Q: The target is the ribonuclease P protein component from Bacillales, with this sequence: MKKAYRIKKDREFQYVFKQGSSFANRQLVLYYIKKNDQKHFRVGLSVSKKIGNAVMRNQIKRYLRQAFHELDNEMHQEYDLIIIARQPTKDMDFHQIKKSLKHLLYKTGLLL

The starting minibinder is: LVEKLLSMSFEQVQDYREELGDNSPPMRKFRGLAAFIHFLQTRLDQGEVDDPAEKKAAIKQAKKELKQAAKDLAAYLKSQ

Computed backbone of the complex, before any changes:
């Protein structure tokens, strides 16, 4: 996932949490907001130490980044998104994480 | 009720909305602040910050806002 697809500033994260919408399933929490004039979506990821050790947390982040990469052409582009991993993600493979992410995107209307 | 709300973990806050079925503005505000604090704390804990002092100050301010949001949510729930 390209560096330009990452939310970088704390003010931008704060804006999504305070002004955006949210939806959750058992595995992930999504916060999102429409950002007019944005060419592609941007993402912030959070995997806390309660989920697992650094190796596990980095693997979950890699799976989420790859899932977003594969879904890019199926998503509305004028959004900032934040994904917070929940406990079940420690036991999930890539296909399960992608399916869970796609479920969130479907339920919130972010899939084309 | 305020003390209970403020003692909740991130996961407890997520589950609390689901248990109550409550998507009211006070619940959304409380949950959003809890999620923001959790997000910032996670980044601080993992060294993903340029200025730790600035991040700690942001967390402190968000916790003040959370206290007020908890009071507002508790008042809302008592009125139901």
């Amino acid at each position: 996932m390209k560096k330009a697809y990452r939310i970088k500033k704390d003010r931008e994260f704060q804006y999504v949490f305070k002004q955006g919408s949210s939806f959750a399933n058992r595995q992930l929490v999504l916060y999102y907001i429409k950002k007019n004039d944005q060419k592609h979506f941007r993402v912030g990821l959070s995997v806390s130490k309660k989920i697992g050790n650094a190796v596990m947390r980095n693997q979950i982040k890699r799976y989420l980044r790859q899932a977003f990469h594969e879904l890019d052409n199926e998503m509305h582009q004028e959004y900032d998104l934040i994904i917070i991993a929940r406990q079940p993600t420690k036991d999930m493979d890539f296909h399960q994480i992608k399916k869970s992410l796609k479920h969130l995107l479907y339920k919130t209307g972010l899939l084309l | 009720l305020v003390e209970k709300l403020l003692s909740m973990s991130f996961e407890q806050v997520q589950d609390y909305r689901e248990e109550l079925g409550d998507n009211s503005p006070p619940m959304r505000k409380f949950r959003g602040l809890a999620a923001f604090i959790h997000f910032l704390q996670t980044r601080l804990d993992q060294g993903e910050v340029d200025d730790p002092a600035e991040k700690k100050a942001a967390i402190k301010q968000a916790k003040k806002e959370l206290k007020q949001a908890a009071k507002d949510l508790a008042a809302y729930l008592k009125s139901q």

A: All structures and binding outcomes here are computed, not measured.

Q: The first round mutates T to L at position 42, in the binder's third helix, where threonine touches the target's S48. What happens?

A: The mutation is expected to hurt. Leucine reaches only the same serine, while binder F10 loses contact with target V29. The extra bulk may shift how the binder sits.

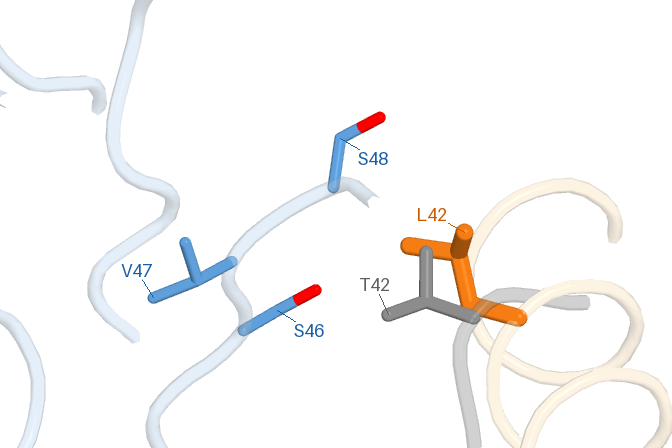
T to L at position 42 beside target S46, V47 and S48, with the old side chain gray, the new one orange and target residues blue. Dashes in these pictures mark polar contacts in a single prediction; only those that persist from model to model count as bonds in the text.

Q: Next door, the binder's R43 rests against target F13. What about R to W at position 43?

A: It comes out behind in the prediction. Tryptophan still meets F13, but binder E48 loses its salt bridge to target K61, and binder E54 ends up near the like-charged target D10. Those poorer charge pairings probably contribute.

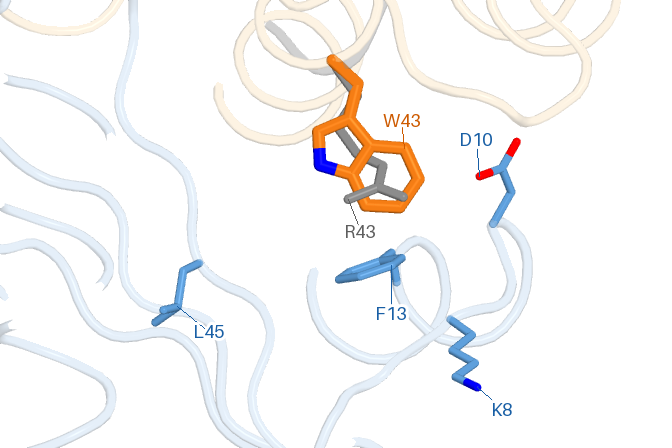
R to W at position 43, with target K8, D10, F13 and L45.

Q: Binder F39 lies against the target's F13, F17, S46 and I82. How does F to H at position 39 fare?

A: It is predicted to be harmless but no gain, so the starting sequence remains the working design. Histidine keeps both phenylalanine contacts and hydrogen-bonds to target D10, but leaves S46 and I82. Elsewhere, hydrogen bonds to the target backbone appear and a salt bridge to target R86 goes, so the changes may cancel.

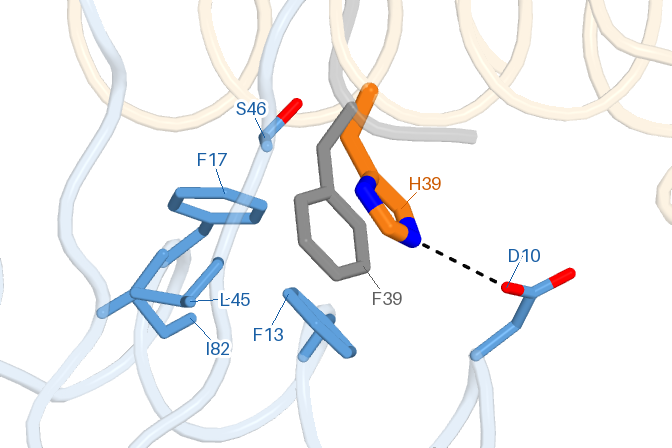
F to H at position 39, among target D10, F13, F17, S46 and I82.

Q: What about E to L at position 48, the binder loop residue that forms a salt bridge with target K61?

A: That is predicted to be harmful. Leucine finds no lasting contact with the target, which suggests the charge pair is worth keeping.

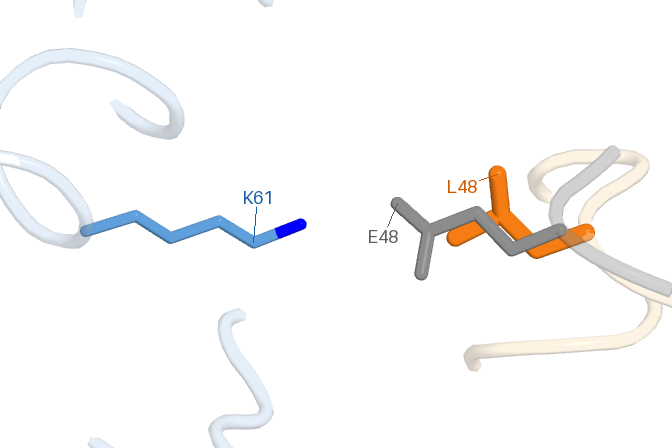
E to L at position 48, with target K61.

Q: In the binder's fourth helix, K55 touches target D10 and forms a salt bridge with it. What does K to T at position 55 do?

A: It comes out far ahead in the prediction and becomes the working design. Threonine stays against D10 and hydrogen-bonds to it. Binder L40 now touches D10 too, and binder F39 reaches target G44, although a salt bridge to target R86 and a hydrogen bond to target K49 disappear. The shorter side chain may let the third helix settle closer.

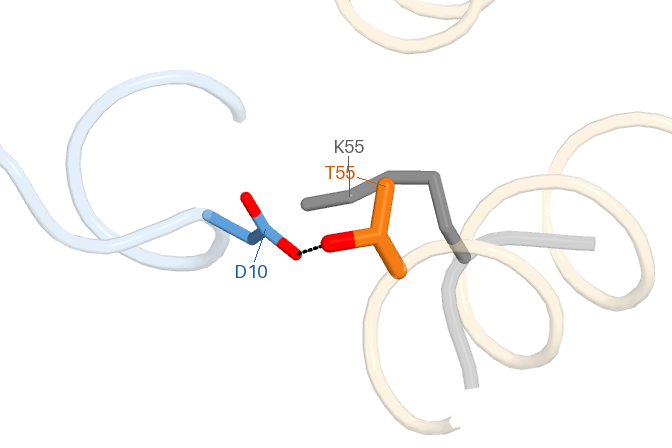
K to T at position 55, with target D10.

Q: With T55 carried forward, what about T to Y at position 42, replacing the threonine beside target S48?

A: This is expected to hurt badly. Tyrosine contacts target S46 and V47 and hydrogen-bonds to K61, but binder Q46 loses its bond to the V47 backbone, and binder E48 its bridge to K61. Taken with leucine, this suggests that large residues here disturb the fit.

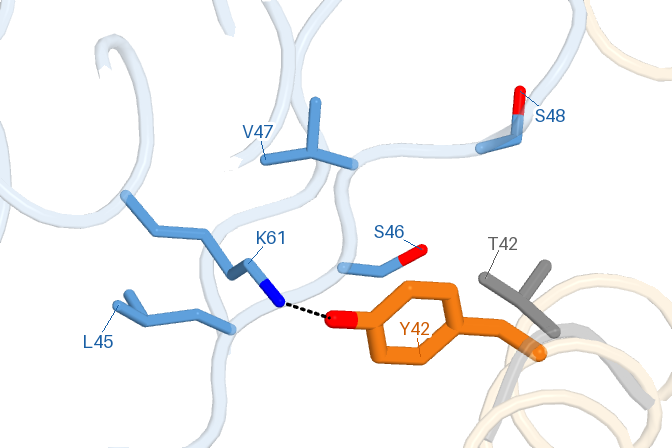
T to Y at position 42, near target S46, V47, S48 and K61.

Q: Binder F39 now touches target F13, F17, G44, L45, S46 and I82. And F to W at position 39?

A: The prediction puts it far behind. Tryptophan touches the same residues, but binder F36 and R43 both lose target F13, and binder T55 loses its hydrogen bond to target D10. The larger ring probably props its neighbours away from the surface.

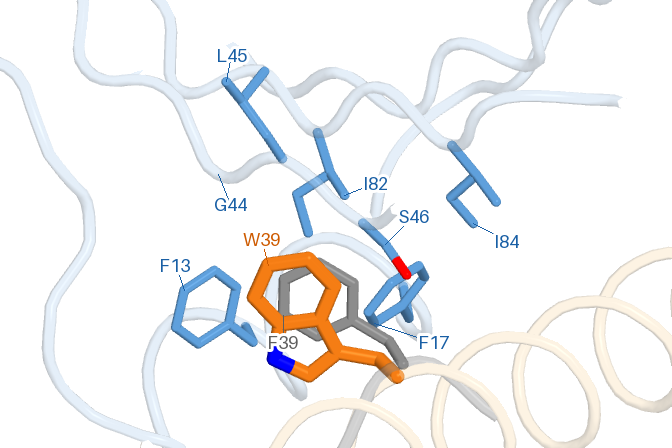
F to W at position 39, among target F13, F17, G44, L45, S46, I82 and I84.

Q: Binder D45 only grazes target K49. What follows from D to W at position 45?

A: It is predicted to be harmful. Tryptophan lies along the target's K49 and R57, while binder F39 loses target G44. Removing a negative charge near two positive residues may cost more than the added contact returns.

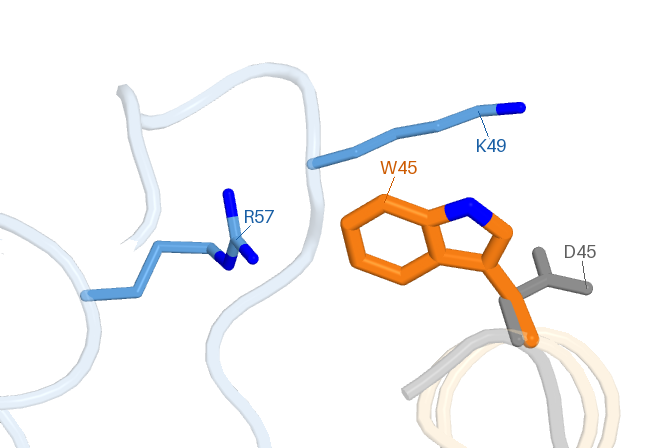
D to W at position 45, with target K49 and R57.

Q: Binder Q46 hydrogen-bonds to target K61 and to the backbone of target V47. How does Q to I at position 46 do?

A: It comes out behind the working design in the prediction. Isoleucine touches target K49, but its nonpolar side chain can make neither hydrogen bond, which is the likely cost.

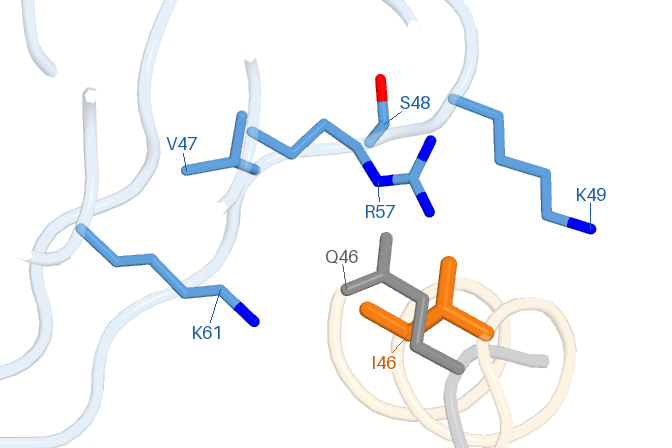
Q to I at position 46, near target V47, K49 and K61.

Q: And Q to N at position 46, starting from those same bonds to V47 and K61?

A: This one is expected to make little difference, and glutamine stays. Asparagine keeps the V47 backbone bond and gives up K61, hinting that the backbone bond matters more.

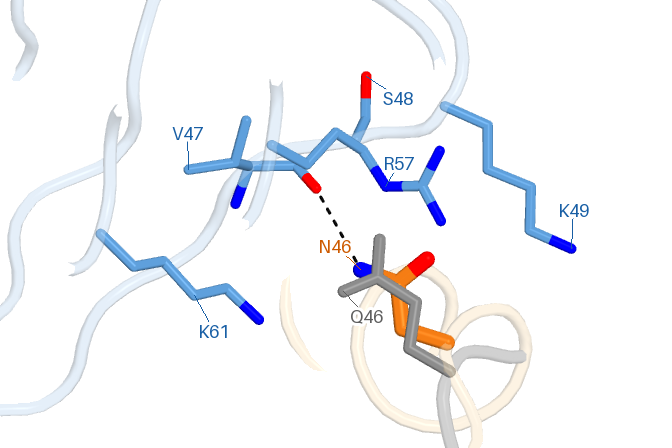
Q to N at position 46, near target V47, K49 and K61.

Q: Binder E54, in the fourth helix, sits near target D10, and both are negative. What about E to D at position 54?

A: The mutation is expected to hurt. Aspartate keeps the charge and only brushes D10, while binder T55 no longer fits snugly against that residue. Disturbing T55 may be the reason.

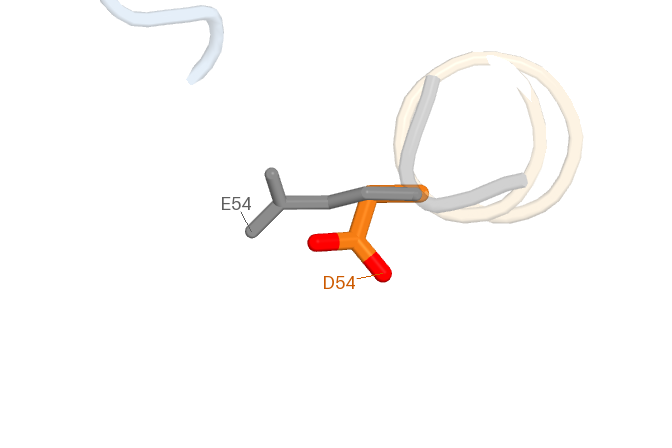
E to D at position 54, with no target residue near enough to be drawn.

Q: What does Q to H at position 46 do, in place of the glutamine bonded to target V47 and K61?

A: It is predicted to be harmful. Histidine instead leans on target R57 and hydrogen-bonds to it. Like isoleucine, it lacks the V47 backbone bond, and a different polar partner apparently does not compensate.

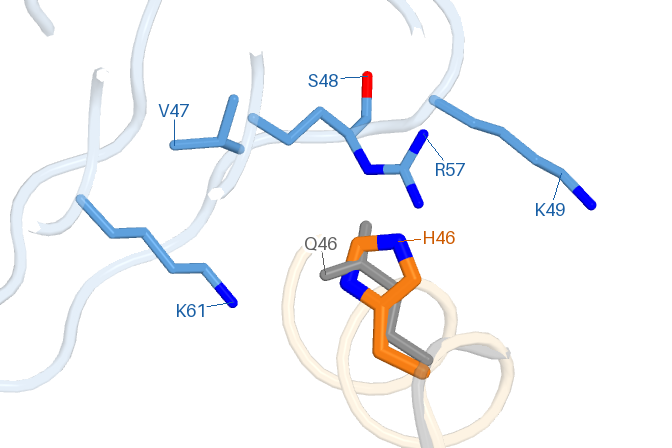
Q to H at position 46, near target V47, R57 and K61.

Q: Binder L40 touches target D10. How does the round with L to E at position 40 go?

A: It comes out about level in the prediction, so leucine remains. Glutamate puts a like charge near D10, but binder R43 gains a salt bridge to that aspartate, perhaps offsetting the repulsion.

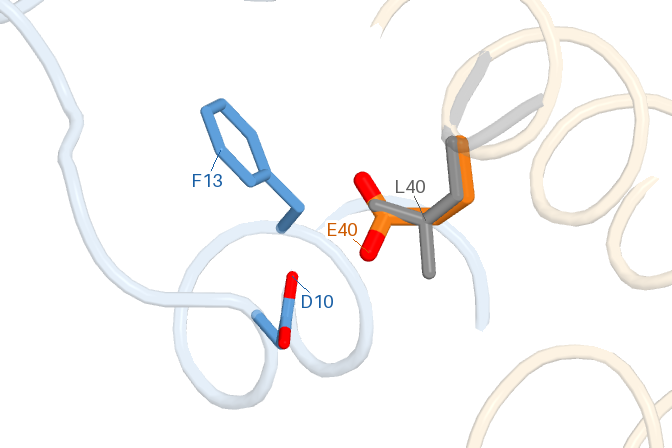
L to E at position 40, with target D10 and F13.

Q: What about F to V at position 39, where the ring contacts target F13, F17, G44, L45, S46 and I82?

A: Valine is expected to help, and it joins T55 in the working design. It keeps F13, F17 and S46, drops the others and picks up target I84. With histidine level and tryptophan far behind, the site seems to have limited room and to suit a compact hydrophobic residue.

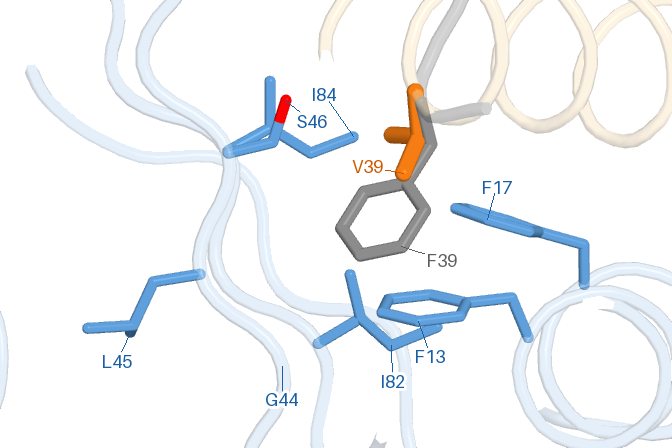
F to V at position 39, among target F13, F17, S46, I82 and I84.

Q: A helical turn away, binder F36 meets target F13, Q14 and F17. What comes of F to L at position 36?

A: It is predicted to be harmless, with no advantage, and is not kept. Leucine holds Q14 and F17 but loses F13, while salt bridges form elsewhere with target D10 and K18. An aromatic ring seems optional here.

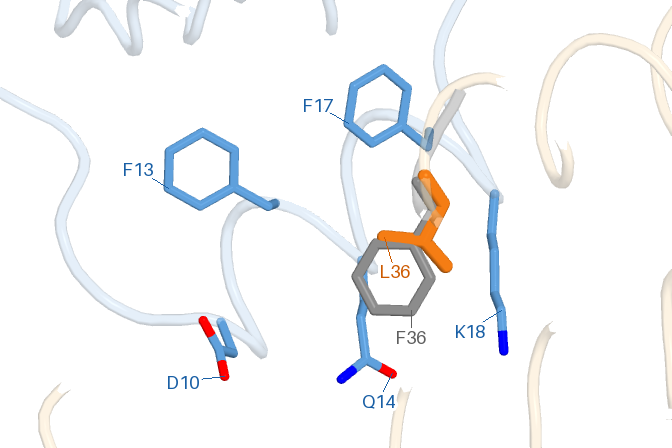
F to L at position 36, with target D10, F13, Q14, F17 and K18.

Q: Earlier in the third helix, binder R31 hydrogen-bonds to target S22. What about R to H at position 31?

A: Histidine is predicted to be helpful and enters the working design. It rests against the target's Y31 and hydrogen-bonds to it, as does the backbone of binder G32 through a bond of its own. Binder R17 takes over S22, and binder E11 switches its salt bridge from target R86 to K50. A compact polar ring probably suits the tyrosine, which offers both a flat face and a hydroxyl.

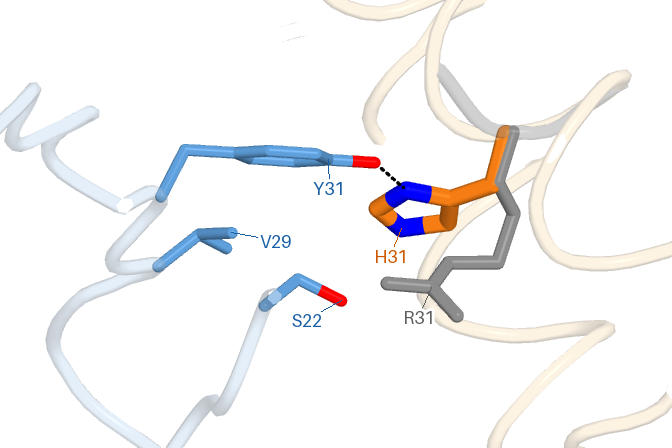
R to H at position 31, with target S22, V29 and Y31.

Q: Which design is best overall?

A: The one combining H31, V39 and T55, which comes out far ahead of the start and has a confidently predicted interface: LVEKLLSMSFEQVQDYREELGDNSPPMRKFHGLAAFIHVLQTRLDQGEVDDPAETKAAIKQAKKELKQAAKDLAAYLKSQ

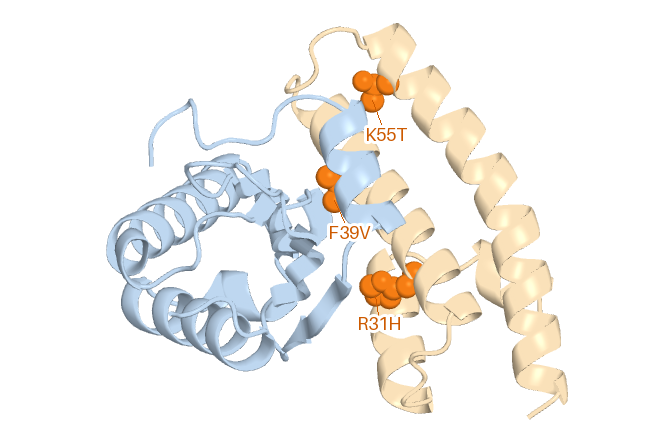
The whole final complex, with the target pale blue, the binder pale orange and side chains that differ from the start as orange spheres.

Q: What does this target want from a binder?

A: The predictions favor a hydrophobic face on the third helix, with binder A35, F36 and a compact V39 covering the patch around target F13 and F17. Around it, they favor modestly sized polar residues: histidine at 31 for target Y31, threonine at 55 for target D10, and threonine at 42 beside target S48. Position 46 does best with an amide that reaches the target's V47 backbone, and position 48 with glutamate facing target K61. In the second helix, binder F10 covers target V29 and I84, and acidic residues pair with target K50 and R86, though no round tests these.

The predictions argue against bulk at 39 and 42, tryptophan at 43 or 45, shortening E54 to aspartate, and giving up the amide at 46 or the charge at 48.